# Side-chain substitutions in a nanobody against an SsgA family regulator

The target is an SsgA family sporulation/cell division regulator from Pseudonocardiales.

Target sequence: MNGDTGDTVAQDMFALLHQAAAPVVTRWSYSSADPYAVKVAIQGRGKRWVEWIMARDLLVAGLSGPNGIGDVRVRPERTHDWDVVLIEICSPDGQALLEVDLDLMQHFVDATLEAVPLGGESAAVDMDAEIEKITRSCAG

Starting nanobody, numbered sequentially along the chain: QLQLVESGGGLVQAGGSMRLSCAASRNIVTIAMGWHRQAPGKQRELVAKIFLGNPGYADSVKGRFTISRDNTKNTVYLQMNSLKVEDTAVYYCAALDRLTFEEYWGQGTQVTVSS

The predicted pose of the binder on its target:
């Protein structure tokens, strides 16, 4: 019963981590319980995962054109032969430039939008809160 | 510098199969690899591409051609099935280093499909 981690959509993707000049495994996840955010976990050296959180709407918009002005910036790079999305993540704790296949990222984003449409995020949060009230009210 | 050497081309009957290989002179893990072709009198066109295990194909070859890579051998393959006369072309291996944006091309291998 508690096997549900709260993730509504999850997708693994290989990415090129530019700082390491190496491919890395990235795990992308989205939950209706936090419908405005997307998580990415990047496998670092030593089998350790580093987690980052970004606004979903930033990622959605960033697949169509450059978006973001702070710690997270997303832009497509389209050529005749190679369409990728570049994701810059900067913070005092770390920095990453990830290059991911555009079609794979679009697939993930589309799945999150199928689960919770843009503009439907507040209703998704309200639904989770109502379910939580039902499960908690038994304790009194 | 990255050198690319194609092999496996030749003459095949329509409906037949052929596998092309592209051997790279160094590690290709960070390299986007692809196959292009050029028929006489036509412009060069992308046939298939692969980056980090993610393949892509031109519509004209979807379902018939398969691109794959073996990073331990620094080699990319193009398996071509159900070949048609219109697949006749010189096939070029191409590479784009995603870190430096340098582009590399092989010398090409002829594929001729006879009816």
């Amino acid at each position: 019963m508690n096997g549900d981690t709260g993730d509504t959509v999850a997708q693994d993707m290989f990415a090129l981590l530019h700082q390491a000049a190496a491919p890395v495994v990235t795990r992308w996840s989205y939950s209706s319980a936090d419908p405005y955010a997307v998580k990415v976990a990047i496998q670092g050296r030593g089998k350790r995962w580093v987690e980052w959180i970004m606004a979903r709407d930033l990622l959605v918009a960033g697949l169509s054109g450059p978006n973001g002005i702070g710690d997270v910036r997303v832009r497509p790079e389209r050529t005749h032969d190679w369409d990728v999305v570049l994701i810059e993540i900067c913070s005092p704790d770390g920095q990453a430039l990830l290059e991911v296949d555009l079609d794979l990222m679009q697939h993930f984003v589309d799945a999150t939008l199928e689960a919770v449409p843009l503009g439907g995020e507040s209703a998704a949060v309200d639904m989770d809160a109502e379910i939580e009230k039902i499960t908690r009210s038994c304790a009194g | 510098q990255l050198q690319l050497v194609e092999s496996g081309g030749g003459l095949v009957q329509a409906g037949g199969s052929m596998r092309l290989s592209c051997a790279a002179s160094r590690n290709i893990v960070t390299i986007a690899m692809g196959w292009h072709r050029q028929a006489p009198g036509k412009q060069r066109e992308l046939v298939a591409k692969i980056f980090l295990g993610n393949p892509g194909y031109a519509d004209s070859v979807k379902g018939r051609f398969t691109i794959s890579r073996d990073n331990t051998k620094n080699t990319v393959y193009l398996q071509m099935n159900s070949l048609k006369v219109e697949d006749t072309a010189v096939y070029y291996c191409a590479a784009l280093d995603r870190l430096t944006f340098e582009e590399y091309w092989g010398q090409g291998t002829q594929v001729t499909v006879s009816s």

All structures and binding outcomes described here come from computational prediction, not from measurement.

## I50S

I50S is likely a wash. In the binder's CDR2, isoleucine and serine alike only graze the target's Trp82, so there seems little to gain or lose. Neighbouring binder residue Phe51 picks up contact with Trp82, but the starting design remains the incumbent.

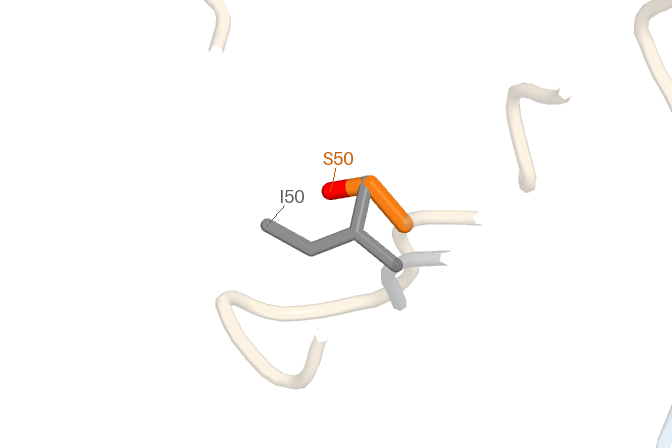
The I50S site, with the old side chain gray and the new one orange; target residues, blue in other close-ups, are too distant to appear. Dashes in these pictures mark polar contacts in a single prediction; a bond that most other predictions lack is treated as absent in the text.

## A32W and L99S

For binding to the target, A32W with L99S is predicted to be very harmful. In the incumbent, Ala32 of CDR1 rests against the target's Trp82, and Leu99 of CDR3 against its Leu16, His18 and Ala21. The mutant cannot be placed reliably and is dropped. Crowding by tryptophan, loss of leucine's nonpolar surface, or both could be responsible.

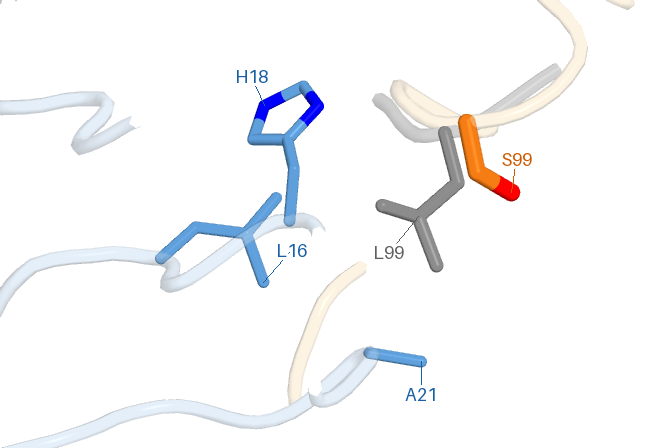
L99S, overlaid on the earlier design's pose, with target residues Leu16, His18 and Ala21.

## G53D and F101R

The binder is changed by G53D and F101R, and what follows is a predicted enhancement of binding. In CDR3, Phe101 hardly reaches the target's Glu77, whereas arginine forms a salt bridge with it. In CDR2, Gly53 has no lasting contact, and aspartate just brushes the target's Phe14. The charge pair is the more obvious explanation, although neither substitution is tested alone. Both enter the incumbent.

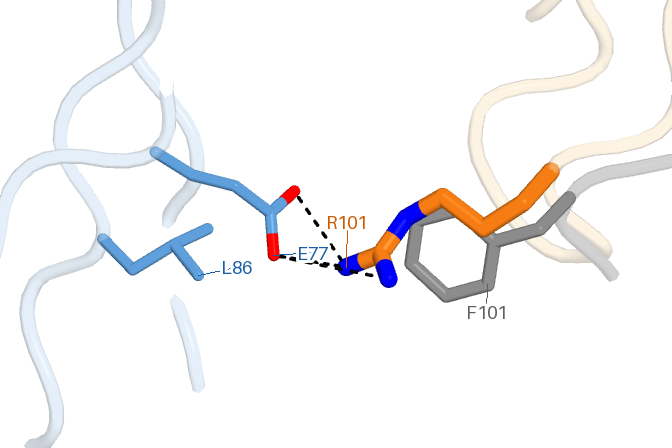
F101R beside target residues Glu77 and Leu86.

## A32M

The model says A32M strengthens the interface with the target. Like alanine, methionine lies against the target's Trp82, and its longer, flexible chain probably fills the space beside the ring more fully. The binder's Leu96 gains contact with target Thr79, while its Lys49 loses a hydrogen bond to the backbone of target Asp81. This mutant becomes the incumbent.

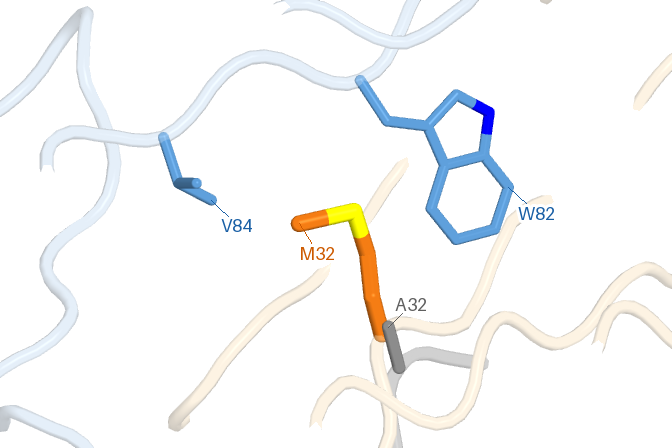
A32M with target residues Trp82 and Val84.

## F51S

Carrying F51S, the binder is expected to interact with the target far more weakly than the incumbent does. Phe51 of CDR2 lies across the target's strand residues Leu16 and Glu99; serine gives up both and merely skims target Trp82. A small hydroxyl side chain apparently cannot replace the ring's broad surface, even though the binder's Asp53 now meets target Phe14. Phe51 stays.

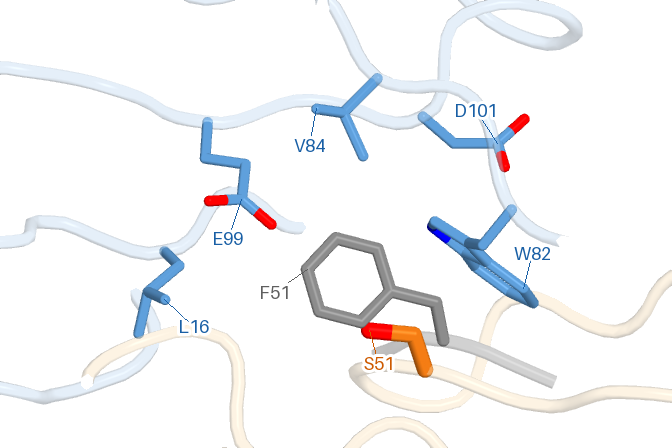
F51S among target residues Leu16, Trp82, Val84, Glu99 and Asp101.

## L52D

Against the target, the L52D mutant is predicted to perform far worse than the incumbent. Leu52 of CDR2 covers a nonpolar stretch of target strand, Phe14, Ala15 and Leu16. With aspartate, no dependable binding geometry emerges, plausibly because burying a carboxylate there strips it of water without offering a partner. Leucine is retained.

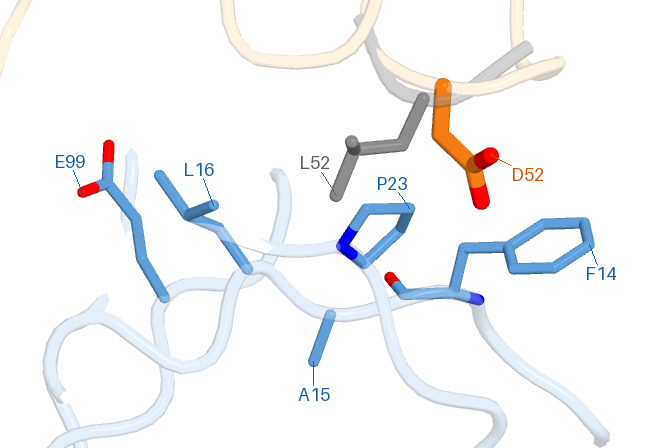
L52D, superimposed on the earlier design's pose, near target residues Phe14, Ala15, Leu16, Pro23 and Glu99.

## R98K

R98K is likely a major setback. Arg98 of CDR3 forms salt bridges with the target's Glu77 and Glu99, but lysine engages only Glu99, and the binder's Leu96 loses target Thr79. Since the charge is unchanged, the reach and breadth of arginine's guanidinium group probably let it span both carboxylates. The incumbent stands.

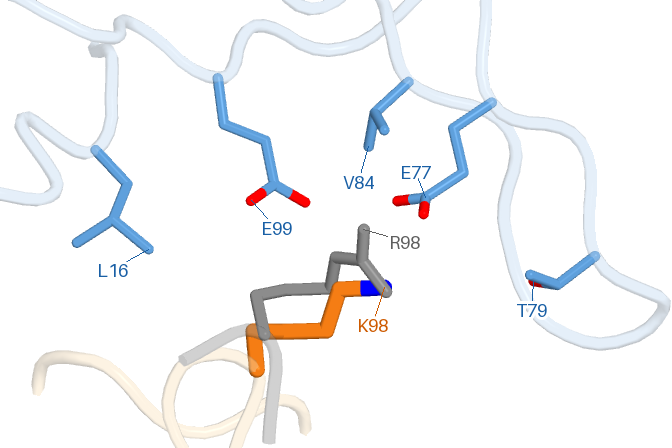
R98K with target residues Leu16, Glu77, Thr79, Val84 and Glu99.

## F51Y and R101L

For modelled binding, the combination of F51Y and R101L is harmful. The binder's Tyr51 hydrogen-bonds to target Glu99 and leans on Trp82, but leaves Leu16. Its Leu101 forfeits the salt bridge to target Glu77, and its Leu96 parts from Thr79. The new hydrogen bond seems not to repay these losses, though tyrosine's own effect is unresolved. Neither substitution is kept.

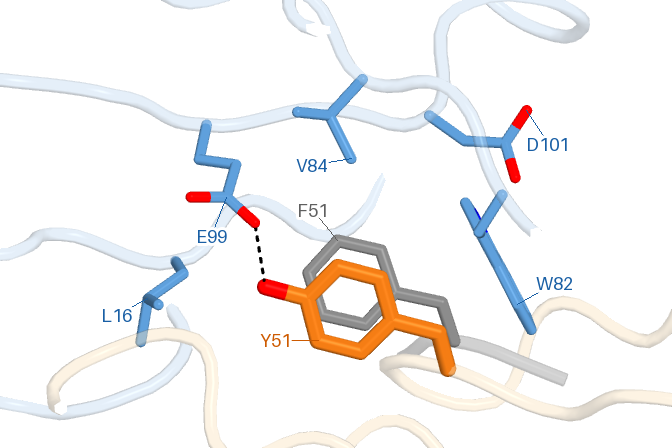
F51Y among target residues Leu16, Trp82, Val84, Glu99 and Asp101.

## M32L

The binder is changed by M32L, and the predicted consequence is severe impairment. Leucine still contacts the target's Trp82, while the binder's Leu96 loses target Thr79. These differences hardly explain so large an effect. Because even alanine is accommodated here, leucine's branched shape may be at fault. Met32 remains.

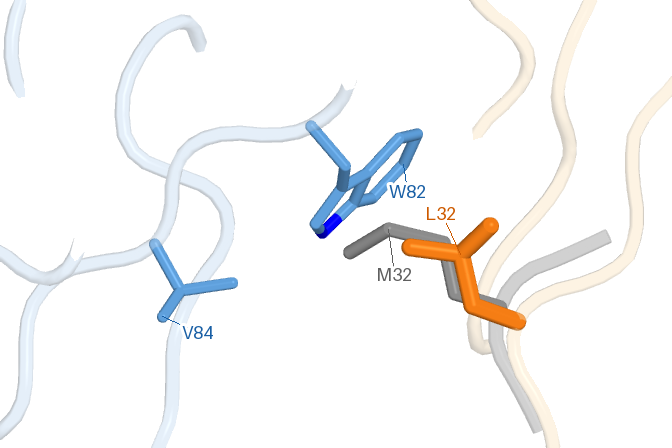
M32L beside target residues Trp82 and Val84.

## L99D and R101F

According to the model, L99D with R101F greatly weakens the interface. The pair removes both the binder leucine that covers target Leu16, His18 and Ala21 and the arginine that pairs with target Glu77. No trustworthy arrangement of the complex results, and the damage cannot be apportioned between the substitutions. Both are discarded.

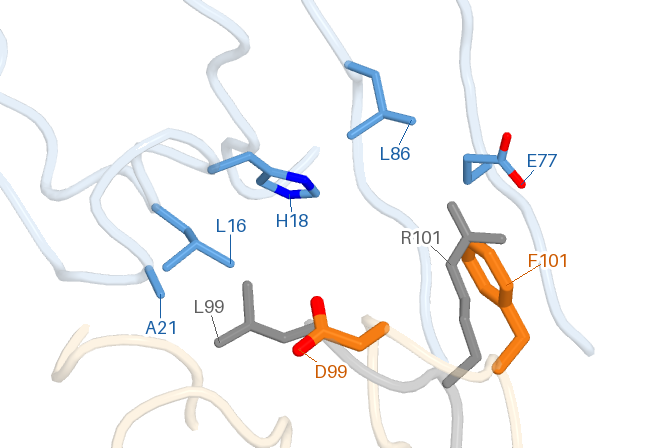
L99D and R101F with target residues Leu16, His18, Ala21, Glu77 and Leu86.

## L52M

Carrying L52M, the binder forms a computed interaction weaker than the incumbent's. Methionine keeps the target's Leu16 and reaches its Pro23, but lets go of Phe14 and Ala15. Nonpolar character alone thus appears insufficient along this strand, and Leu52 is kept.

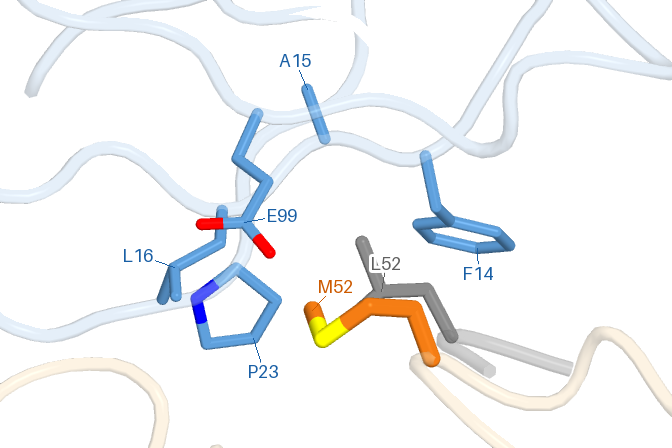
L52M near target residues Phe14, Ala15, Leu16, Pro23 and Glu99.

## L99G

Against the target, the L99G mutant performs worse than the incumbent in prediction. Lacking a side chain, glycine abandons target Leu16, His18 and Ala21. The binder's Asp53 and Asn54 settle against target Phe14, with Asn54 also hydrogen-bonding to its backbone, but this apparently falls short of replacing the lost packing. The incumbent is unchanged.

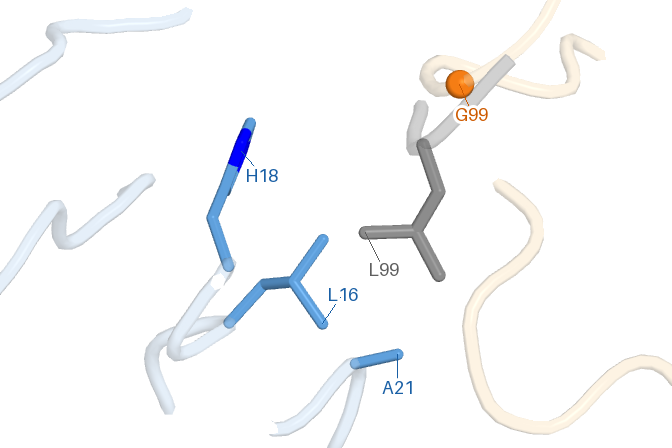
L99G with target residues Leu16, His18 and Ala21.

## L96D

L96D is likely an improvement. Leu96 of CDR3 sits against the target's Thr79, whereas aspartate only lightly touches Thr79 and the loop residue His80. Meanwhile the binder's Arg98 gains contact with Thr79, and its framework Trp105 with His80. The benefit may therefore be indirect, with a smaller, polar residue letting its neighbours approach the target. This mutant becomes the incumbent.

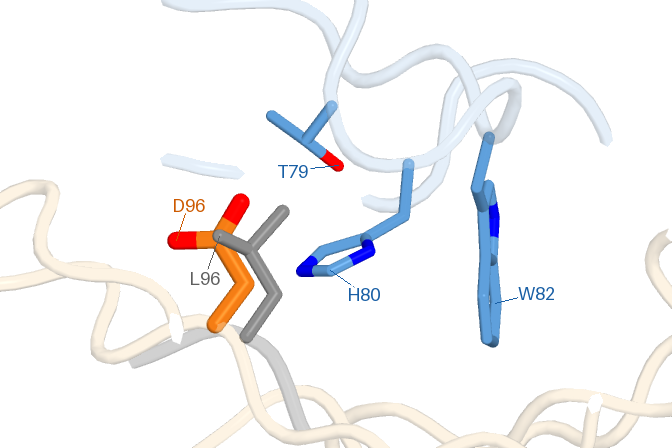
L96D beside target residues Thr79, His80 and Trp82.

## L99K

For binding to the target, L99K is predicted to be harmful. Lysine loses target Leu16 and retains only glancing contact with His18 and Ala21, suggesting that a flexible, charged chain covers this largely nonpolar patch poorly. Binder Thr30 gains contact with target Ala22, and binder Glu103 hydrogen-bonds to target His80, yet the substitution is rejected.

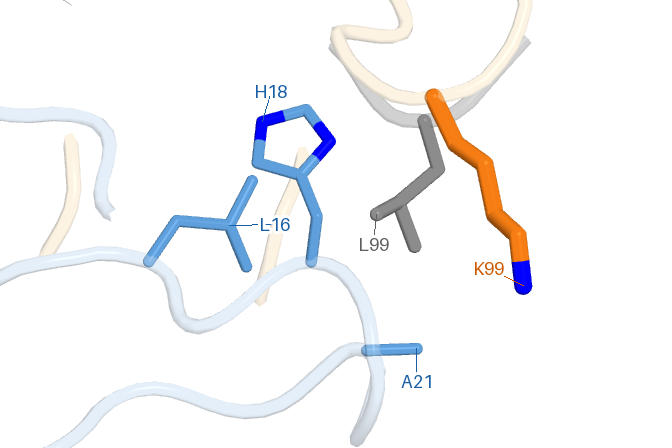
L99K with target residues Leu16, His18 and Ala21.

## L52F

The binder is changed by L52F, and what follows for modelled binding is impairment. Phenylalanine preserves contact with target Phe14, Ala15 and Leu16 and adds Pro23. Binder Asp53 also meets Phe14, and binder Arg101 no longer lies near the like-charged target Arg75. However, the binder's Phe51 loses target Val84 and Glu99, so the larger ring may gain its contacts at its neighbour's expense. Leucine stays.

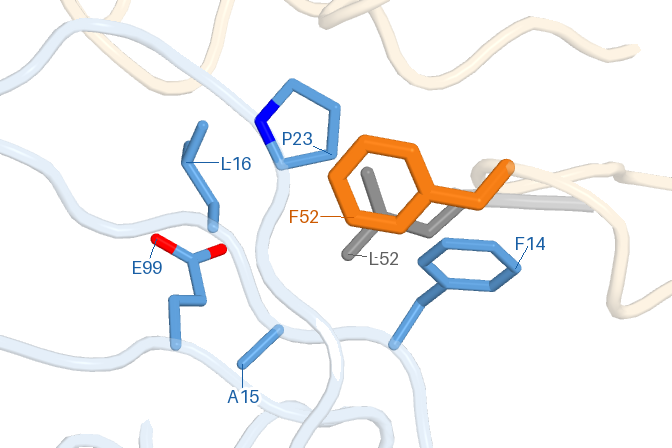
L52F near target residues Phe14, Ala15, Leu16, Pro23 and Glu99.

## The resulting design

The best design carries A32M, G53D, L96D and F101R. It is predicted to bind far better than the starting nanobody, and its interface is modelled with confidence.

Final sequence: QLQLVESGGGLVQAGGSMRLSCAASRNIVTIMMGWHRQAPGKQRELVAKIFLDNPGYADSVKGRFTISRDNTKNTVYLQMNSLKVEDTAVYYCAADDRLTREEYWGQGTQVTVSS

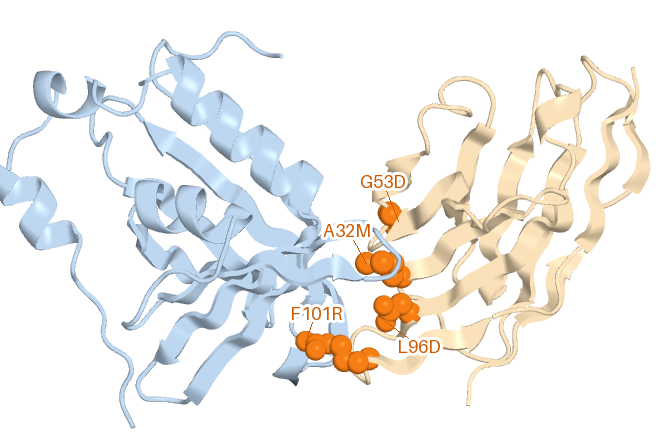
The whole final complex, with the target pale blue, the binder pale orange and side chains that differ from the start as orange spheres.

## What this target wants from a binder

The predictions favor closely fitted nonpolar side chains around the target's Leu16: an aromatic ring at binder position 51 and leucines at 52 and 99. Against the target's Trp82, they prefer methionine at binder position 32 to alanine or leucine.

For the target's acidic Glu77 and Glu99, they favor arginine at binder position 98, bridging both, and probably another at 101, although that position changes only in double mutants. Near the target's Thr79 and His80, aspartate fares better than leucine at binder position 96.

They disfavor serine at binder position 51, aspartate at 52, and glycine or lysine at 99. Seemingly conservative substitutions also call for caution: R98K, M32L, L52M and L52F preserve charge or nonpolar character, yet all weaken predicted binding, which suggests that this surface selects for shape as well as chemistry.